Engineer: What is the target?

Analyst: A MarR-type helix-turn-helix domain protein from Eubacteriales. The site is mostly helical, with adjoining loops, and mixes charged, polar and hydrophobic side chains. All structures and binding outcomes here are computed, not measured.

Engineer: The target sequence is MDNVINEKILEELATIRKLLTVLSQDKLLDFNEQISNRYLTTEQRKKMYDLFDGTKSLKEIATEVNTSSEAVRLFAVSLEKAGLIEYIYNSKAKCPKRLF

The starting nanobody, numbered sequentially along its chain, is QVKLEESGGGLVQAGRSLRLSCAASEHTFSKADMGWFRQAPGKERESVAVILFDDDLASYADSVKGRFTISRDNAKKTLYLQMNSLKPEDTAVYYCAAWDVENSLGASWGQGTQVTVSS

Co-folded model of the target and the binder:
Amino acid sequence: MDNVINEKILEELATIRKLLTVLSQDKLLDFNEQISNRYLTTEQRKKMYDLFDGTKSLKEIATEVNTSSEAVRLFAVSLEKAGLIEYIYNSKAKCPKRLF
Amino acid sequence: QVKLEESGGGLVQAGRSLRLSCAASEHTFSKADMGWFRQAPGKERESVAVILFDDDLASYADSVKGRFTISRDNAKKTLYLQMNSLKPEDTAVYYCAAWDVENSLGASWGQGTQVTVSS
């Protein structure tokens, strides 16, 4: 019984997500342009954003981009405030992940 | 090559204030994330405050939150650290640092300025 209920909840959430995507498609296109123009202004910022895939810690990303961990964290804070990322917790690290 | 020049250090009594300055070239100031780091005798260098080149959002070490403020003056191409309510544990050499966002050569560091806080 609980497994059947959980599966139905997951199906409804997937349907809601699909409907939200369809209803917001024009707004998503405008939103993606705003992301690029506001946050992805340099190749370094683009590289950081591409590495926000939910699998890498802030420190690992900083090492790969050869910048300070504080700069990566501040960039992630800016994106999180804008609703553009979430954190995935892997082992004992939080890993930023793009929502779009 | 990036050149960073710190000034404003000195000897001050606890509870007083100092303002550190870091002069940089136009390129560095417009294209680098910048920050202040410090190193006390016998300790490792630690981050004090960092600010992004394209955002006014700043990060602070827990030990300095509410007392220190990092800021930039784009017209003067100068990074500042306002240090209020200084404590003896703030005694350290303070370094300005910059990470150019157009290349991946790592940090550029100034020569450092000594801050000594007496009881």

The best design so far is our reference, and each edit is made to that nanobody. First comes V to S at position 101 in CDR3, where valine packs against target T42 and Q44. What is the expected outcome?

Analyst: Binding is likely much improved. Serine keeps that packing, hydrogen-bonds to T42 through its side chain and backbone, and pairs backbone to backbone with Q44. Binder D54 and D55 also pick up target R38. A small hydroxyl side chain probably suits this polar spot better than valine. This becomes the reference.

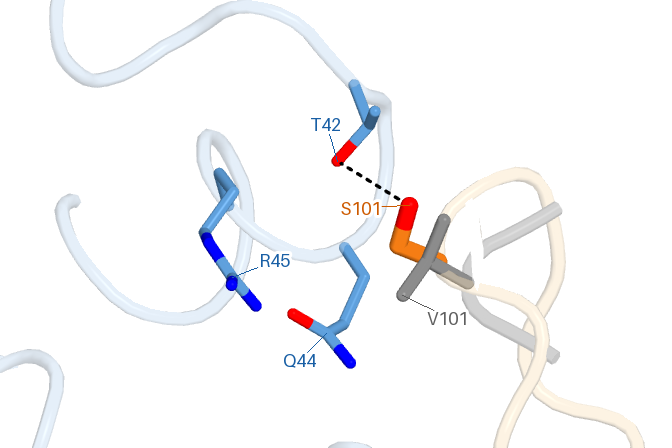
V to S at position 101 beside target T42, Q44 and R45, with the old side chain gray, the new one orange and the target blue. Dashes in these pictures mark polar contacts in a single prediction; some don't hold up in repeat predictions, and the text doesn't count them.

Engineer: In CDR2, D54 forms a salt bridge with target R45 and a backbone hydrogen bond to R38. Is D to E at position 54 likely to be harmful?

Analyst: Yes, likely harmful. Glutamate keeps the salt bridge but loses the R38 bond. Its extra length may shift the loop to keep the charges paired.

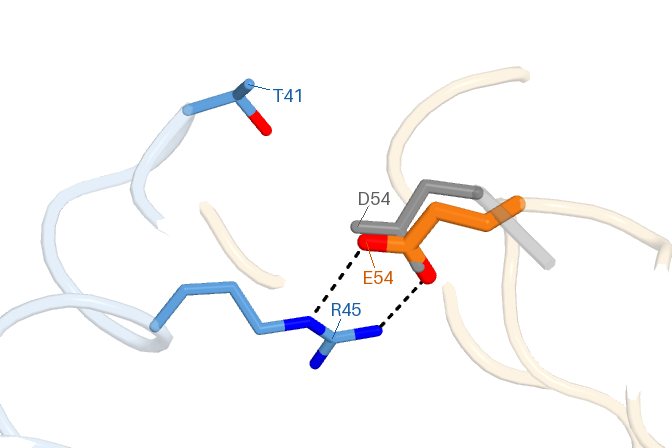
D to E at position 54, with target T41 and R45.

Engineer: Take D to N at position 55 with L to Q at position 105. D55 bridges to target R38 and hydrogen-bonds to S78, while L105 grazes N66. Does this design at least match the reference?

Analyst: No, it is predicted to fall short. Neutral N55 cannot form the salt bridge and only brushes S78, and Q105 stays peripheral. The D54 bond to R38 and a hydrogen bond from S101 to T42 also go. Neither edit can be blamed alone.

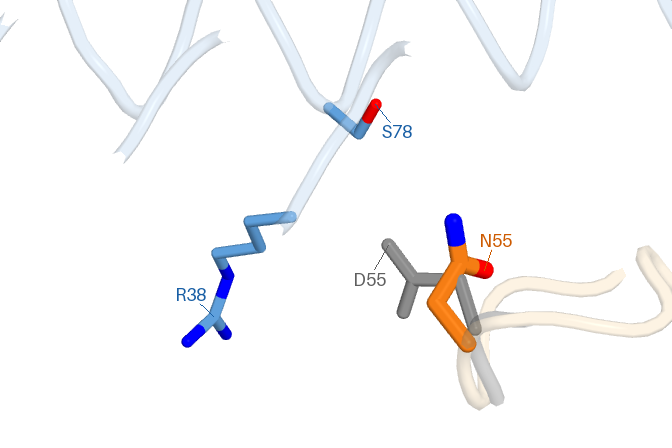
D to N at position 55, with target R38 and S78.

Engineer: L52 in CDR2 packs against target A71 and L74. Rank L to F at position 52 against the reference.

Analyst: The reference is predicted to bind far more strongly. The variant has no reliable docked arrangement, so its contacts are unknown. The ring may be too bulky where leucine fits against the helix.

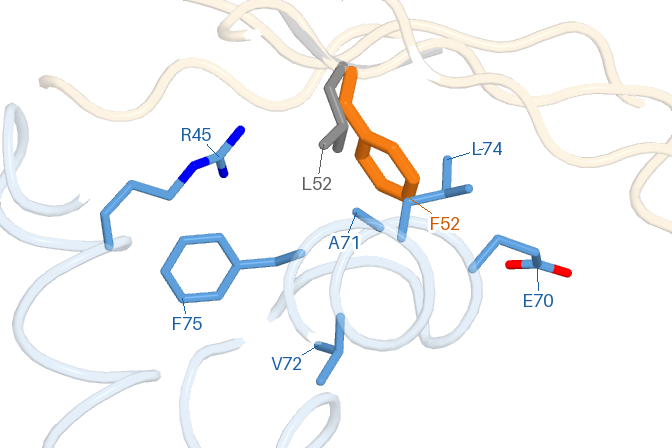
L to F at position 52, overlaid on the earlier pose near target A71, L74 and F75.

Engineer: Now D to N at position 55 with L to Q at position 57. D55 engages target R38 and S78, and L57 rests on V77 and S78. Does the pair reduce affinity?

Analyst: Yes, predicted affinity drops sharply, and no convincing complex emerges. Putting a polar amide against V77 could cost hydrophobic packing, but the charge at 55 disappears too, so the causes are entangled.

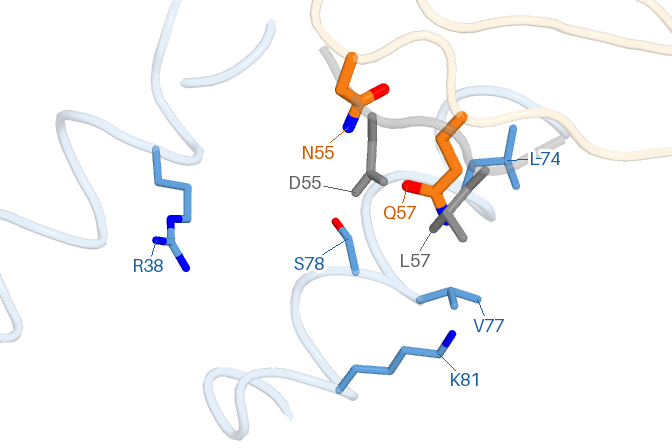
L to Q at position 57 and D to N at position 55, with target R38, V77 and S78.

Engineer: What is expected from L to Y at position 52 with N to S at position 103? L52 sits on target A71 and L74, and N103 hardly reaches Q44.

Analyst: Binding is likely severely impaired, with no dependable pose. I suspect the tyrosine, given the result with phenylalanine there, though the edit at 103 is not tested separately.

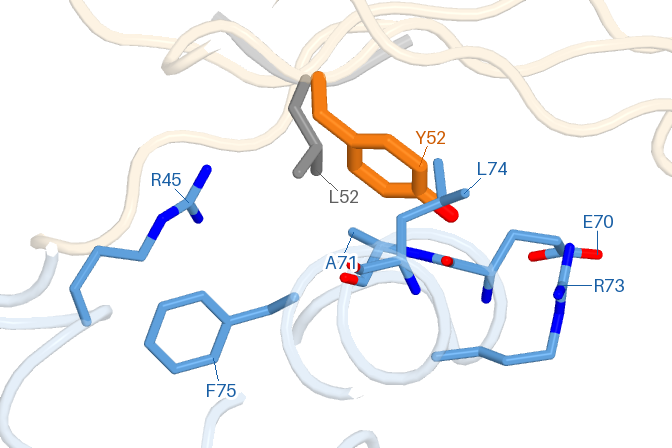
L to Y at position 52, overlaid on the earlier pose near target A71, L74 and F75.

Engineer: E102 in CDR3 just brushes target T42. Is E to Q at position 102 likely to hurt?

Analyst: No, it is likely neutral. Glutamine makes the same faint contact, suggesting the charge contributes little. The reference stays.

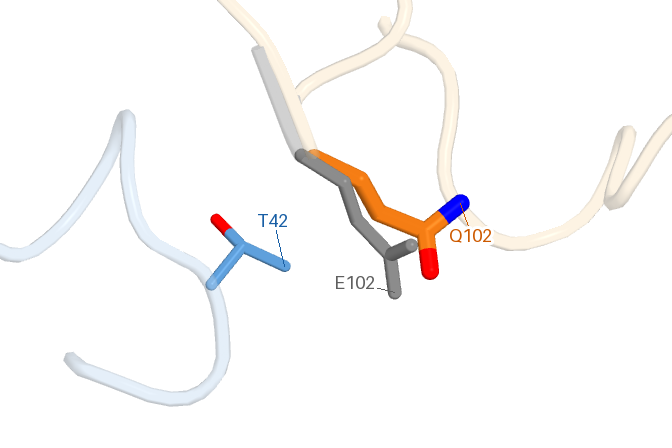
E to Q at position 102, with target T42.

Engineer: L105 only skims target N66. Is L to I at position 105 at least as good as the reference?

Analyst: Yes, it is predicted to match it. Isoleucine also skims N66, so branching probably matters little at this edge. The edit is not carried forward.

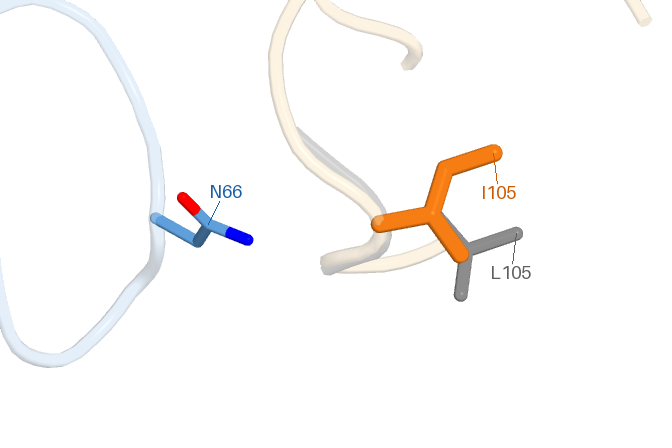
L to I at position 105, with target N66.

Engineer: Consider L to T at position 57 with S to N at position 59. L57 covers target V77 and S78, while S59 hydrogen-bonds to R73 and packs on L74. Which binds more strongly, variant or reference?

Analyst: The reference, by a wide predicted margin. The variant cannot be placed with confidence. Threonine offers less hydrophobic surface and asparagine needs more room than serine, so either could disturb the fit along this helix.

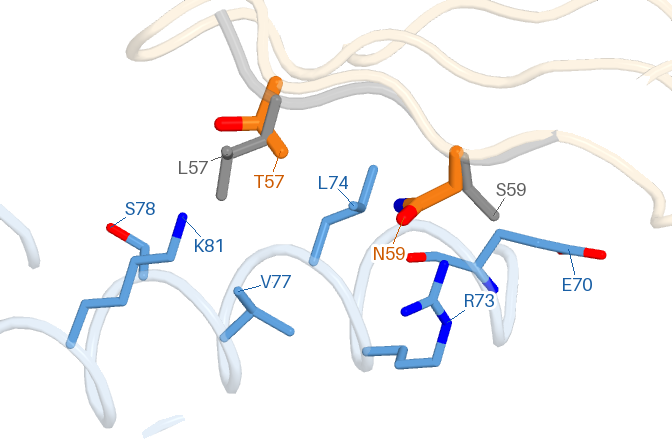
L to T at position 57 and S to N at position 59, overlaid on the earlier pose near target R73, L74 and V77.

Engineer: Next is S to T at position 101 with S to F at position 104. S101 bonds to target T42 and Q44, and S104 makes a backbone hydrogen bond to N66. Do they lower affinity?

Analyst: No, they are predicted to raise it. T101 preserves serine's contacts. F104 keeps the N66 bond and adds packing against E43, Q44, K47 and V65. The ring plausibly helps by covering valine and the carbon stretches of those polar side chains, although neither edit is isolated. Both enter the reference.

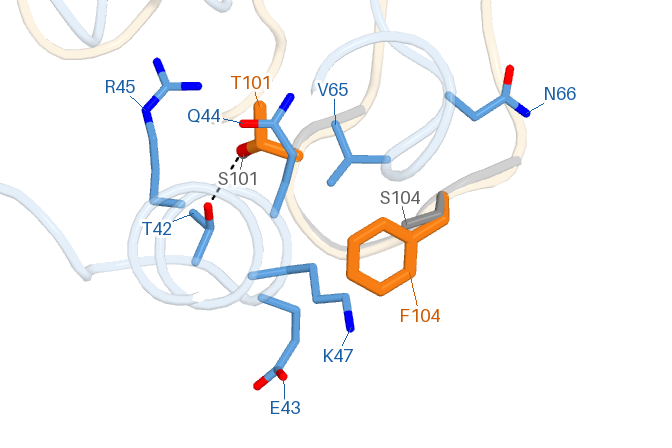
S to T at position 101 and S to F at position 104, with target T42, E43, Q44, K47, V65 and N66.

Engineer: F53 packs against target T42 and R45, and L57 against V77 and S78. What is the outlook for F to L at position 53 with L to G at position 57?

Analyst: Binding is likely much weaker, and no trustworthy pose results. Position 53 loses its ring and 57 its whole side chain, so lost packing at either could be responsible.

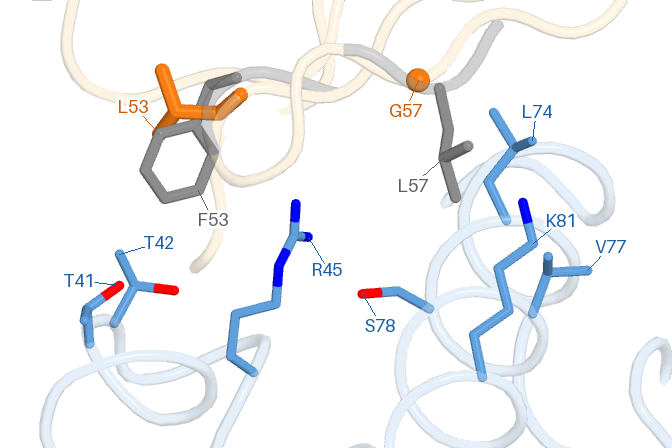
L to G at position 57 and F to L at position 53, overlaid on the earlier pose near target T42, R45, V77 and S78.

Engineer: V50 in CDR2 touches target E70, and D54 holds R38 and R45. Is V to L at position 50 with D to E at position 54 likely to be harmful?

Analyst: No, likely neutral. L50 reaches A71 as well as E70, L57 gains L74, and E54 keeps the R45 bridge. However, the hydrogen bonds to R38, S78 and R73 from binder positions 54, 55 and 59 vanish, as does D33's packing on A71. Gains and losses may cancel, and the reference is unchanged.

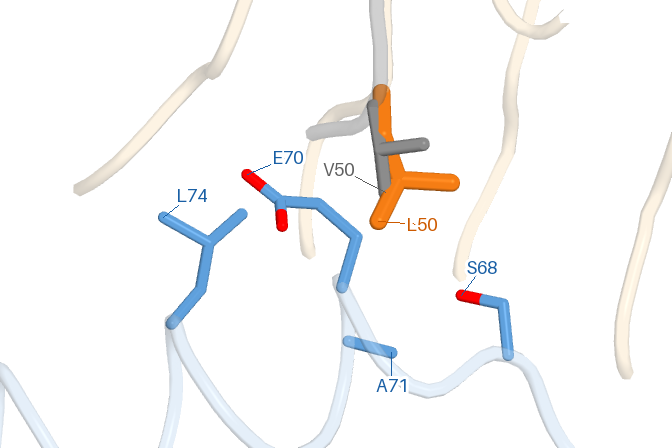
V to L at position 50, with target E70, A71 and L74.

Engineer: Does L to K at position 52, replacing the leucine on target A71 and L74, hold the reference's level?

Analyst: No, it is expected to fall far short, with no credible binding arrangement. Lysine would bring a positive charge to a hydrophobic patch near target R45, which is probably costly.

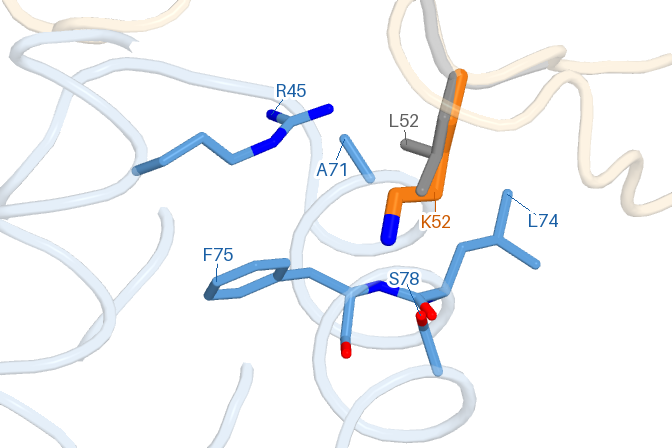
L to K at position 52, overlaid on the earlier pose near target R45, A71 and L74.

Engineer: W99 in CDR3 lies against target T67 and S68. How does W to L at position 99 rank?

Analyst: The reference appears far stronger, and the variant's placement is uncertain. Leucine is hydrophobic too, but probably cannot replace the broad, flat ring against this loop.

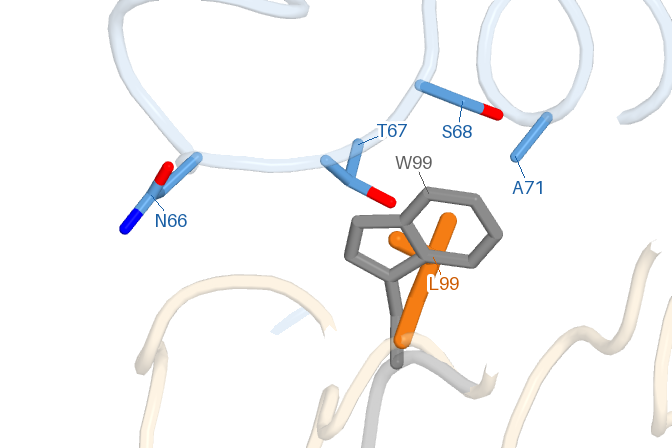
W to L at position 99, overlaid on the earlier pose near target T67 and S68.

Engineer: Does W to R at position 99, at that same T67 and S68 contact, reduce affinity?

Analyst: Yes, greatly, in the prediction. Again no reliable complex forms. Arginine has length and a flat tip, but is flexible and charged. Together with leucine, it suggests that tryptophan's shape matters.

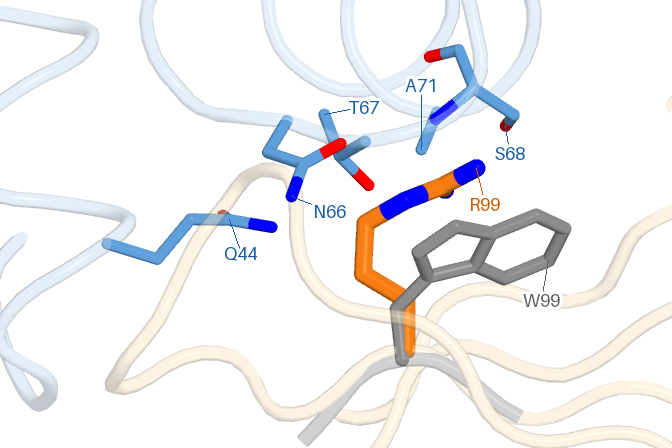
W to R at position 99, overlaid on the earlier pose near target T67 and S68.

Engineer: What is expected from D to S at position 55, where aspartate bridges to target R38 and bonds to S78?

Analyst: It is likely comparable to the reference, which stays. Serine makes no lasting target contact, and D54 loses its R38 bond. The contacts don't explain the even result, but it warns against assuming every salt bridge is essential.

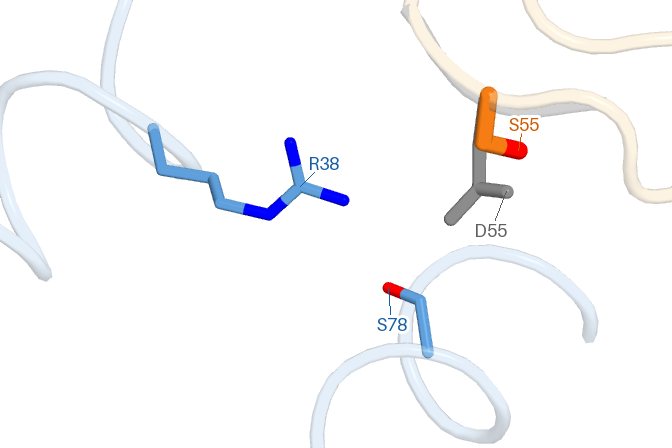
D to S at position 55, with target R38 and S78.

Engineer: With T101 and F104 now present, is L to F at position 52 likely to be harmful? Leucine still packs on target A71 and L74.

Analyst: Yes, likely very harmful, once more without a dependable pose. The CDR3 edits apparently cannot offset a poor fit here.

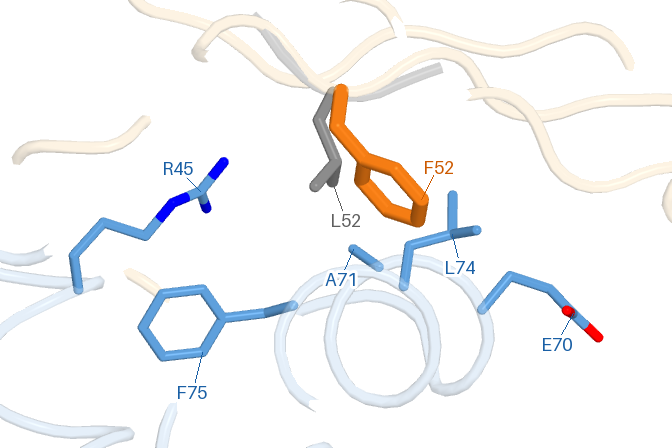
L to F at position 52, overlaid on the earlier pose near target A71, L74 and F75.

Engineer: Take D to W at position 33 in CDR1 with D to H at position 55. D33 forms a salt bridge with target R45 and packs on A71, while D55 engages R38 and S78. Does this design equal the reference?

Analyst: No, predicted binding is far weaker, and its docking is unresolved. Since 55 tolerates serine, lost charge and added bulk at 33 are the likelier cause, but histidine may contribute.

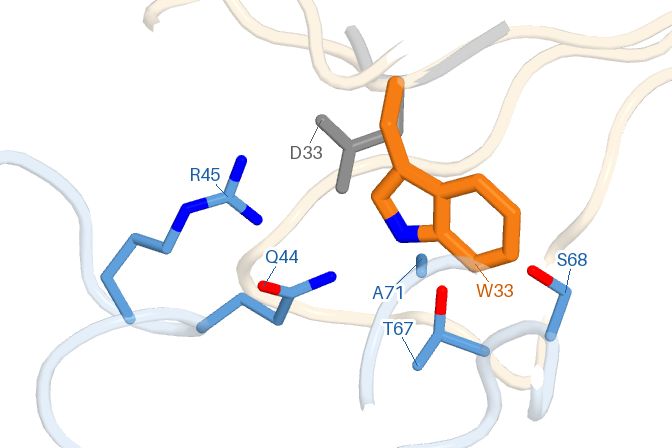
D to W at position 33, overlaid on the earlier pose near target R45 and A71.

Engineer: Which design is best overall?

Analyst: The one with V to T at position 101 and S to F at position 104 relative to the start. It has a confidently modelled interface and is predicted to bind far better than the starting nanobody.

Its sequence is QVKLEESGGGLVQAGRSLRLSCAASEHTFSKADMGWFRQAPGKERESVAVILFDDDLASYADSVKGRFTISRDNAKKTLYLQMNSLKPEDTAVYYCAAWDTENFLGASWGQGTQVTVSS

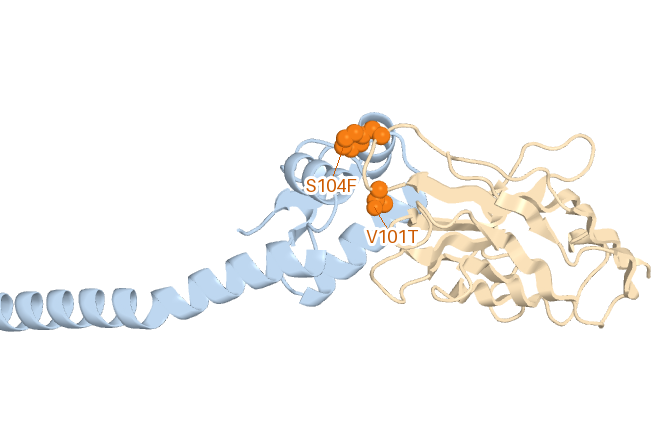
The final complex, with the target pale blue, the binder pale orange and side chains that differ from the start as orange spheres.

Engineer: What does this target want from a binder?

Analyst: The predictions favor a small hydroxyl side chain at binder position 101 for target T42 and Q44, leucine at 52 against A71 and L74, and tryptophan at 99 against T67 and S68. Aspartate at 54 suits target R45. Paired edits, which are weaker evidence, support an aromatic ring at 104, an acid at 33, phenylalanine at 53, leucine at 57 and serine at 59.

Binder positions 55, 102 and 105 accept some substitutions without predicted gain. The predictions argue against rings or a positive charge at 52, replacing the tryptophan at 99, and shrinking or adding polarity to the hydrophobic contacts of CDR2.